The target was a TfoX/Sxy family protein from Algiphilus sp.

Target sequence: MNADLQFAQLVADQLSEWAPIRPRRMFGGVGLFREGRMFALVYDGALYFKCNAQNAAAFDAVQAPAFCYHRQGRTIALSYRQAPEAAIDDADDLRGWADHAWRAALSKSHDTN

Starting antibody Fv, with heavy chain (HC) and light chain (LC) each numbered sequentially: VH: QVQLVQSGAEVRKPGASVKVSCKASGDTSSSRVISWVRQAPGQGLEWMGGIIFSIQFANYAQAFQGRVTITANESTSTAYMELSSLRSEDTAIYYCARYDLELDGFLYWGAGTLVTVSS VL: DIQMTQSPSTLSASIGDRVTITCRASEGIDEQLAWYQQKPGKAPKLLIYKASNLFSGAPSRFSGSGSGTDFTLTISSLQPDDFATYYCQQSESIRYTFGGGTKLEIK

Co-folded model of the target and the binder:
């Protein structure tokens, strides 16, 4: 079984009292979807949450890395930041981070109805 | 009902660039994933790359790294593929295809755009 | 990139025959494999998803099997409409790949 898929399923289970979460494989990673909207992703063993101006300070406070990939010799950073390791071990803390990511995902998706 | 409408046929000279569009009509999903697949005359299907609209994450086949750029406009539900430094062997039909995340397969396909590269 | 090797590249068969087409992945892809049918001048059509699931728009004479690296597409009783080219495609890795295709011709 794919290790990132196993990790994503664990995260979805940890968040089950917050909302039904659907992990979906895409491009070798795993997107985490609530109500059809992606708010988090798992790639190469790490969990990343959607960020925006409203939640960026919390990630900056823990120096959370951005999700980055290389394209044509350049590093491209997505608006996703790595979850603190401590949050993964604490379901209440994880739900708080997930809720901020969900709110960030909602603000962008309202433009596309 | 999702329908993929592609831009019309193109003719280019070697060394030029071409940009093909694909509008995903009726697709309001925030999880839209569009790929580009080409087929040269008498040849098989070749995945070029794809893009996740909501996060603007594009990924490319190794053979096309450095020559292809895939972008998306989420508000118009349109994906674009630009291929640079064209050669005669780039003559092909270029399909866009919508990946279905529940089936893990390409369920909807455009009709294709013929790109001809000749001097 | 994961290489997908289809065999045979061309297959001649008669109406009513049972036809088997194979696809081999260069590394394990679990069940992340789809099969497509393509007729000349048209876009491919999905037949089988996740190795063995028949897409609802595909005829019941089509079936898929396999996991890991070895996969098969079977047509139980060949019909005139089935003369086409068939492609497998993996979705396990970061970069998707298609097999080279199997052209199914009338004998």

All structures described here, and all gains, losses and ties in binding, were computed rather than measured.

The first step put glutamate in place of HC Asp104, and predicted binding was improved. The aspartate had only grazed the target's Arg25, whereas the glutamate packed against it. One extra methylene probably gave the acidic side chain the reach to lie alongside this positively charged residue. The variant became the reference, the best design so far and the basis for further mutations.

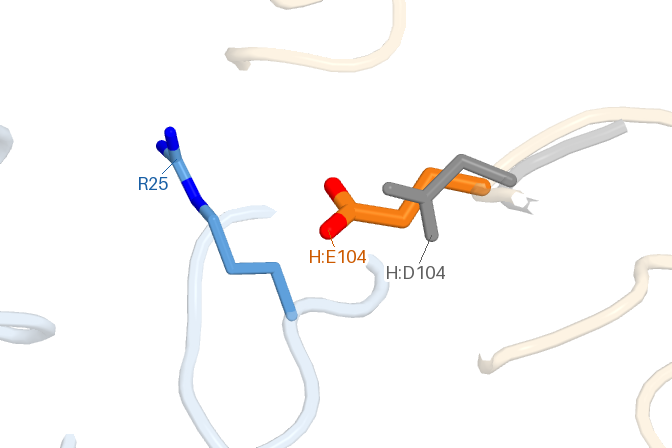
Glutamate in place of HC Asp104 beside the target's Arg25, with the old side chain gray, the new one orange and target residues blue. The close-ups each come from a single predicted structure, whose polar contacts are dashed; a bond that most other predictions lack is treated as absent in the text.

With leucine in place of HC Tyr99, predicted binding was weaker. The tyrosine had made only marginal contact with the target's Arg25, and the leucine made no consistent contact at all, although LC Glu92 gained a backbone hydrogen bond to that arginine. So small a loss hardly explained the result; the ring may have helped support its own loop. Tyr99 stayed.

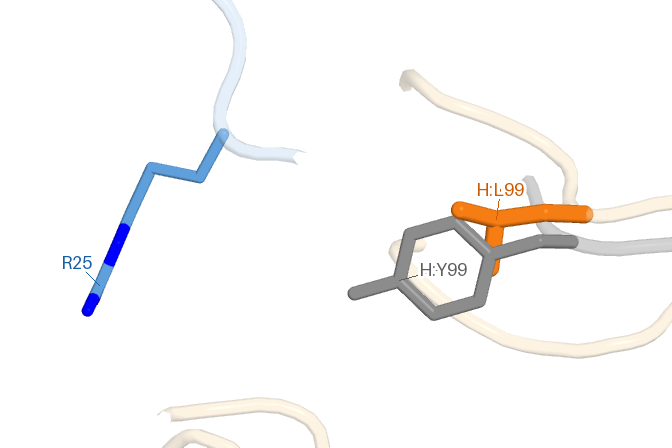
Leucine in place of HC Tyr99, near the target's Arg25.

The next step combined lysine in place of HC Gly50 with glycine in place of LC Tyr96. Predicted binding was greatly reduced. In the reference, Gly50 lay just within reach of the target's Phe27, while Tyr96 packed against that residue and hydrogen-bonded to its backbone. The variant could not be placed reliably on the target and was discarded. Crowding by lysine or loss of the tyrosine ring could each have been responsible.

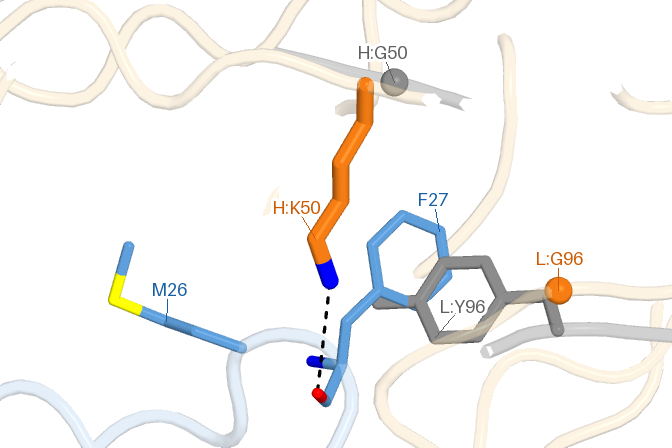
Lysine in place of HC Gly50 and glycine in place of LC Tyr96, with the target's Met26 and Phe27.

Tyrosine in place of LC Gln32, threonine in place of LC Ser93 and leucine in place of LC Tyr96 together weakened predicted binding. Tyr32 packed on the target's Arg25 as glutamine had, but Thr93 lost the backbone hydrogen bond to Gly28, and Leu96 kept none of the tyrosine's hold on Phe27. HC Tyr60 also lost its hydrogen bond to the target's Arg71. New bonds to Arg25, including a salt bridge from HC Glu104, apparently did not compensate, and the reference was retained.

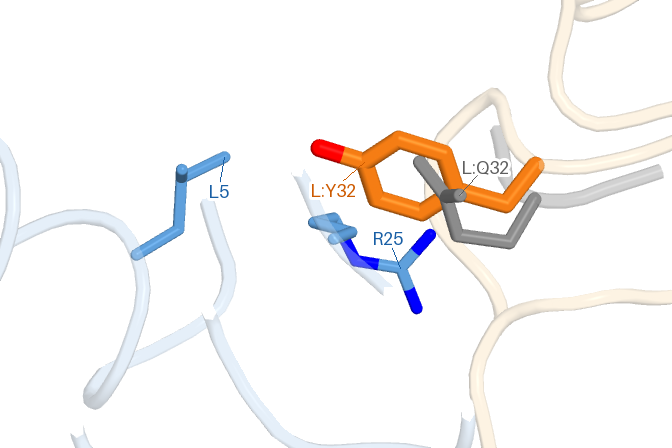
Tyrosine in place of LC Gln32, with the target's Leu5 and Arg25.

Histidine in place of HC Gly50, glycine in place of HC Ala58 and aspartate in place of LC Ser93 came next, and predicted binding was far weaker. No dependable model of the complex emerged, so the set was dropped. Previously, Ala58 had brushed the target's Tyr69 and Arg71, and Ser93 had bonded to Gly28 through its backbone. Both larger residues tried at HC 50 accompanied severe losses, suggesting little room beside the target's Phe27, though neither was tested alone.

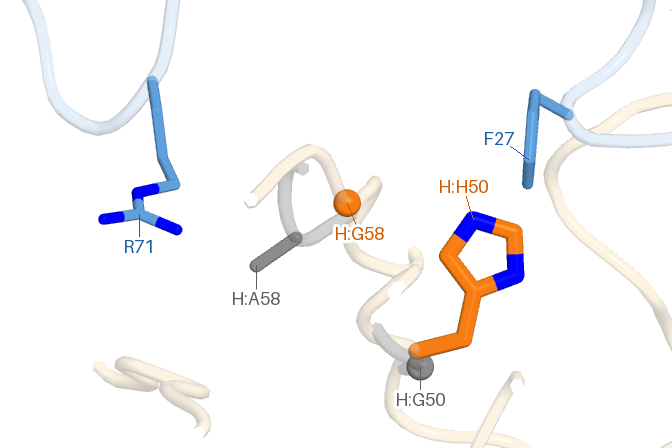
Glycine in place of HC Ala58 and histidine in place of HC Gly50, with the target's Phe27 and Arg71.

One step then introduced valine in place of HC Ile51, tryptophan in place of HC Phe57 and aspartate in place of LC Glu92. Predicted binding was essentially unchanged. Val51 remained peripheral, and Asp92 preserved the salt bridge to the target's Arg25. Tryptophan kept the phenylalanine's packing on the target's Phe27, Tyr69 and Leu78 and extended it to Leu41, Tyr43 and Phe67. Elsewhere, HC Asn59 gained packing on Phe27, and HC Val68 lost a backbone hydrogen bond to Gln72. The hydrophobic patch seemed to accept a larger ring, but the combination brought no advantage and was not kept.

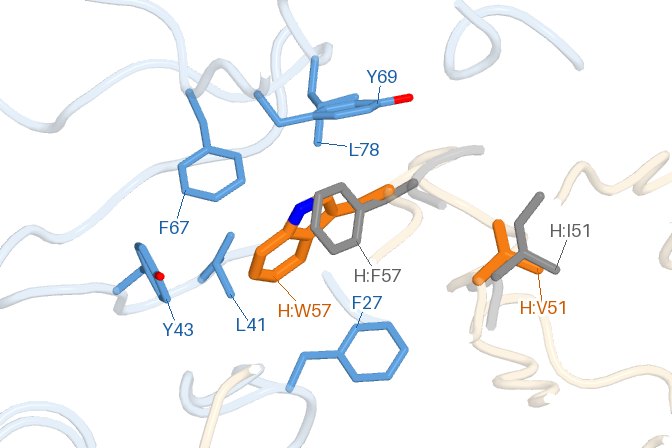
Tryptophan in place of HC Phe57 and valine in place of HC Ile51, with the target's Phe27, Leu41, Tyr43, Phe67, Tyr69 and Leu78.

Asparagine in place of HC Ser30, tyrosine in place of HC Ile51 and methionine in place of HC Phe57 sharply reduced predicted binding. Ser30 had hydrogen-bonded to the backbone of the target's Gly36, Ile51 had scarcely met Phe27, and Phe57 had covered the hydrophobic patch. The new contacts were too uncertain to read. Flexible methionine may have been a poor substitute for a flat ring, but the other mutations could also have contributed. None was carried forward.

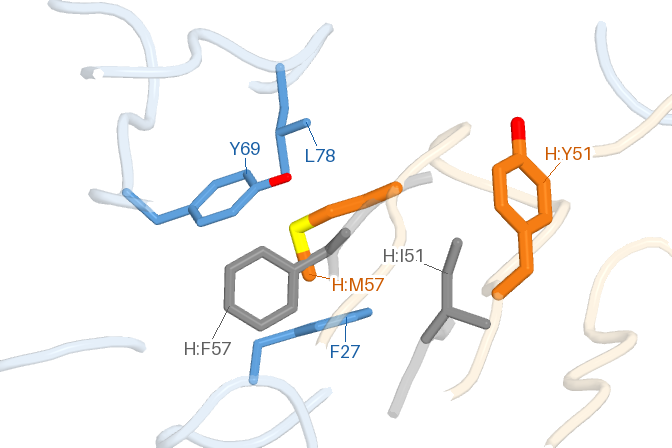
Methionine in place of HC Phe57 and tyrosine in place of HC Ile51, with the target's Phe27, Tyr69 and Leu78.

With glutamine in place of HC Ser30, tryptophan in place of HC Val33 and valine in place of HC Leu101, predicted binding fell steeply. Besides the serine's bond to Gly36, this step altered packing on the target: Val33 had rested on Phe27, and Leu101 on Arg24, Met26 and Phe33. Tryptophan may have been too bulky or valine too short, but there was no trustworthy binding geometry to distinguish these possibilities. The reference stood.

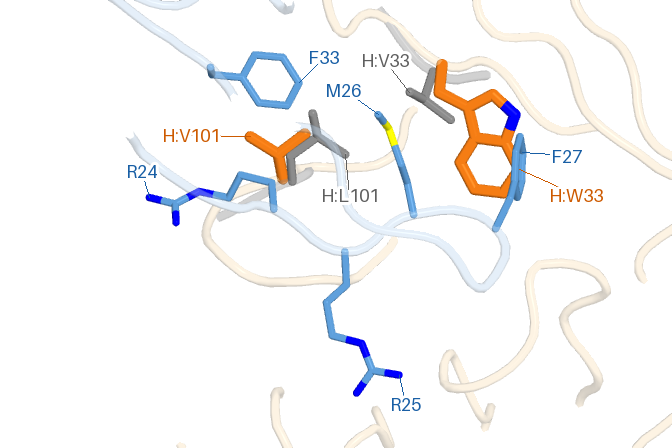
Valine in place of HC Leu101 and tryptophan in place of HC Val33, overlaid on the reference pose with the target's Arg24, Arg25, Met26, Phe27 and Phe33.

Serine in place of HC Glu104, paired with leucine in place of LC Asp30, gave weaker predicted binding. Glu104 had packed on the target's Arg25, and Asp30 had lightly touched Met1, Asn2 and Arg25. The variant's position on the target was uncertain, but removing negative charge around an arginine offered a plausible explanation. Both acidic residues were retained.

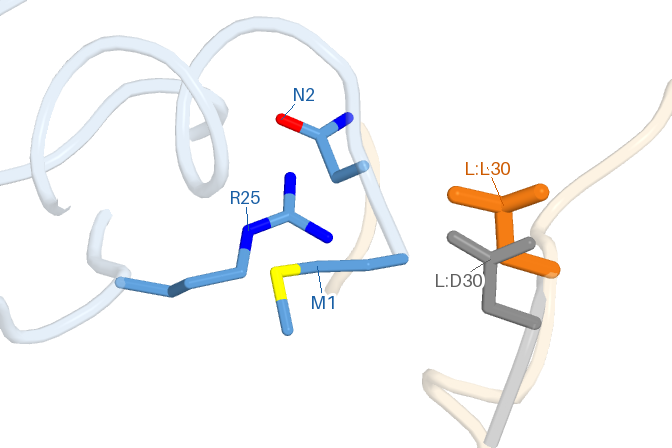
Leucine in place of LC Asp30, with the target's Met1, Asn2 and Arg25.

The following step placed proline in place of HC Ser30, tyrosine in place of HC Ser54 and alanine in place of LC Glu92. Predicted binding was stronger. Proline exchanged the hydrogen bond to the target's Gly36 for packing on Gly36 and Arg37. Where Ser54 had made a backbone hydrogen bond to the target's Lys108, tyrosine packed on Met38 and the helix residue Ala105 and bonded to the Ala105 backbone. Ala92 gave up the salt bridge to Arg25.

Elsewhere, HC Trp47 gained packing on the target's Phe27 and HC Ala58 gained backbone hydrogen bonds to Tyr69 and Arg71, while HC Tyr60 and HC Thr69 lost hydrogen bonds to Arg71 and Gln72, respectively. The gains evidently outweighed the losses, though no single mutation could be credited. All three entered the reference.

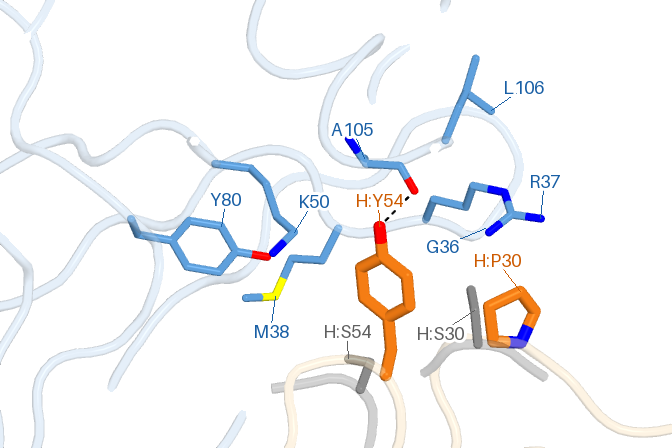
Tyrosine in place of HC Ser54 and proline in place of HC Ser30, with target residues including Gly36, Arg37, Met38 and Ala105.

Threonine in place of HC Phe57, on its own, made predicted binding much weaker. The ring had packed on the target's Phe27, Tyr69 and Leu78, and without it no convincing complex was modelled. A small polar side chain presumably could not cover that surface. Together with the tryptophan and methionine variants, this pointed to a need for a large aromatic residue, and Phe57 was kept.

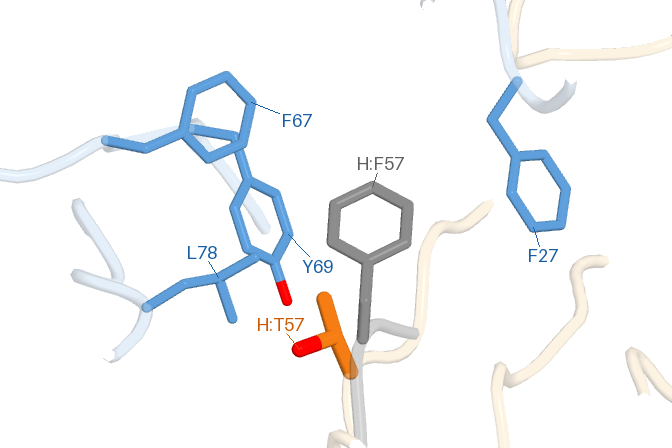
Threonine in place of HC Phe57, overlaid on the reference pose with the target's Phe27, Phe67, Tyr69 and Leu78.

Serine in place of HC Phe53 improved predicted binding. Neither residue made lasting contact with the target. LC Ile94 gained packing on the target's Tyr69, while HC Tyr54 stopped packing on Ala105. These shifts did not clearly account for the improvement, which may have reflected a change in how the loop sat. Ser53 joined the reference.

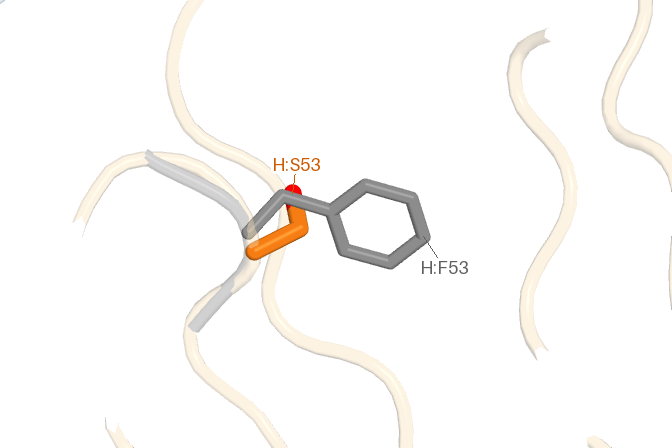
Serine in place of HC Phe53, with no target residue close enough to be drawn.

Valine in place of HC Ser31 and serine in place of HC Ala58 together strengthened predicted binding. Valine turned a glancing contact with the target's Phe33 into hydrophobic packing. Ser58 kept the backbone hydrogen bonds to the target's Tyr69 and Arg71 and added a side-chain bond to Arg71. HC Tyr54 also gained packing on Arg37, while HC Val68 lost its backbone bond to Gln72. Either mutation could have helped, and both were carried forward.

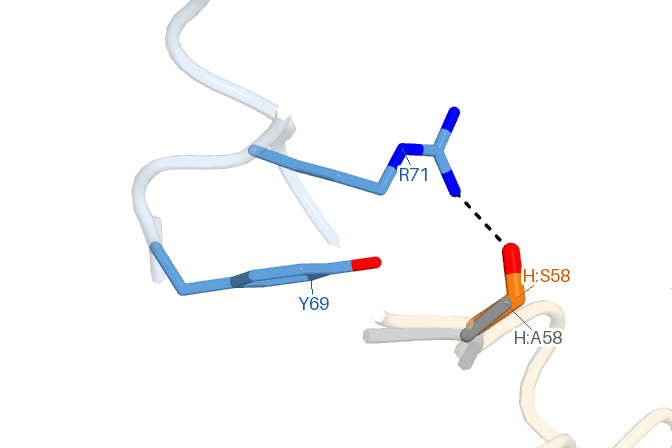
Serine in place of HC Ala58, with the target's Tyr69 and Arg71.

Phenylalanine in place of HC Tyr54, threonine in place of HC Ile55 and leucine in place of LC Tyr96 left predicted binding greatly reduced. No reliable pose was found. The mutations removed the hydroxyl that had bonded to the target's Ala105, the hydrophobic side chain on Met38 and Tyr80, and the tyrosine holding Phe27. Their separate costs were unknown, and the reference did not change.

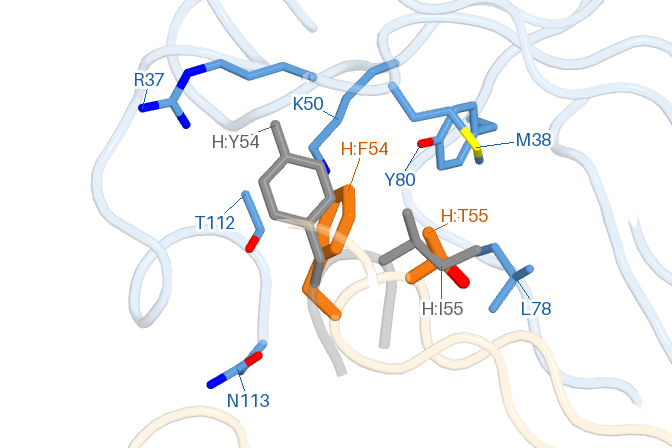
Phenylalanine in place of HC Tyr54 and threonine in place of HC Ile55, with target residues including Arg37, Met38 and Tyr80.

With valine in place of HC Ile52, predicted binding stayed about the same. Both side chains packed on the target's Met26 and Phe27, so the extra carbon of isoleucine seemed to matter little. Ile52 remained.

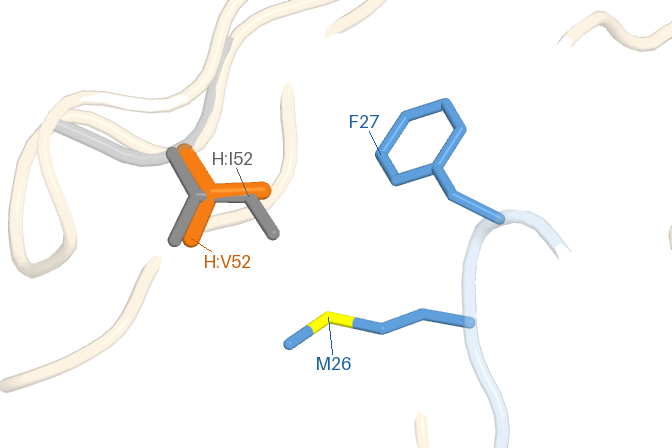
Valine in place of HC Ile52, with the target's Met26 and Phe27.

Aspartate in place of HC Glu102 left predicted binding effectively unchanged. In the reference, the glutamate packed on the target's Arg24, whereas the aspartate formed salt bridges with Arg22 and Arg24. Exposed salt bridges often gain little over contact with water, which may explain the tie. Glu102 was retained.

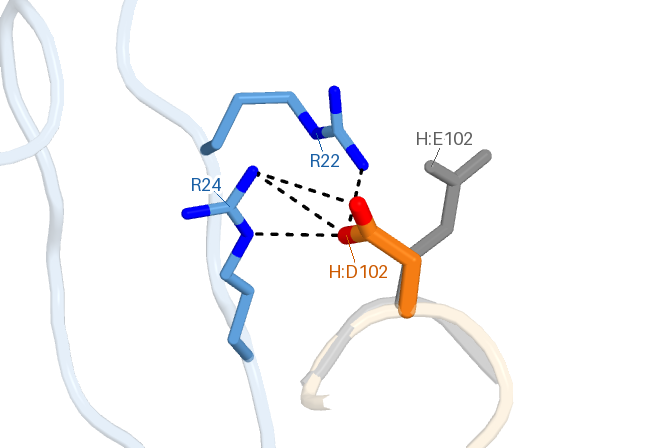
Aspartate in place of HC Glu102, with the target's Arg22 and Arg24.

The best design overall carried HC Pro30, Val31, Ser53, Tyr54, Ser58 and Glu104, together with LC Ala92. Its interface was modelled with confidence, and its predicted binding was far stronger than that of the starting antibody.

Final design: VH: QVQLVQSGAEVRKPGASVKVSCKASGDTSPVRVISWVRQAPGQGLEWMGGIISYIQFSNYAQAFQGRVTITANESTSTAYMELSSLRSEDTAIYYCARYDLELEGFLYWGAGTLVTVSS VL: DIQMTQSPSTLSASIGDRVTITCRASEGIDEQLAWYQQKPGKAPKLLIYKASNLFSGAPSRFSGSGSGTDFTLTISSLQPDDFATYYCQQSASIRYTFGGGTKLEIK

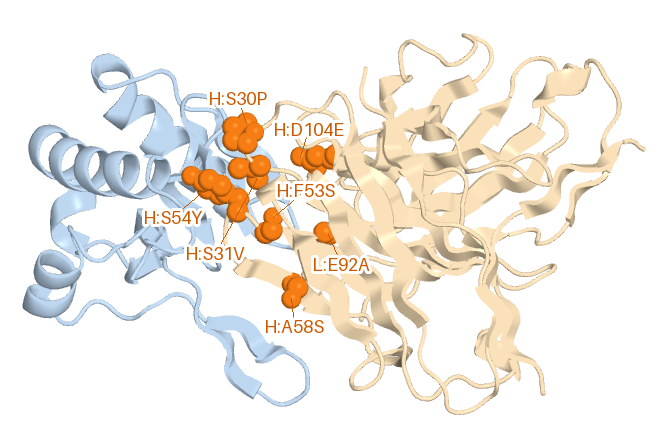
The whole final complex, with the target pale blue, the binder pale orange and side chains that differ from the start shown as orange spheres.

The predictions favored a binder that enclosed the target's Phe27 with hydrophobic side chains, here HC Val33, Trp47, Ile52 and Phe57 and LC Ile94 and Tyr96. The clearest requirement was a large aromatic residue at HC 57, reaching the target's Tyr69 and Leu78. Tyrosine at LC 96 supplied both packing and a hydrogen bond to the target backbone, and every variant lacking it fared worse, although always alongside other mutations.

Around this core, the favored design set nonpolar HC Val31 and Leu101 against the target's Phe33, HC Pro30 against Gly36 and Arg37, and HC Tyr54 and Ile55 against Met38. Hydroxyl groups at HC 54 and 58 bonded to the target's Ala105 and Arg71, and serine was preferred to phenylalanine at HC 53. Acidic residues suited the target's arginines: glutamate at HC 104 formed a salt bridge with Arg25 in the final model, as did LC Glu31, and either acid served at HC 102 beside Arg24.

The predictions argued against shrinking HC Phe57 or putting leucine in place of HC Tyr99. Less certainly, since those mutations came in groups, they also disfavored bulky residues at HC 33 or 50, replacing LC Ser93 or Tyr96, and removing the charges at HC 104 and LC 30 together.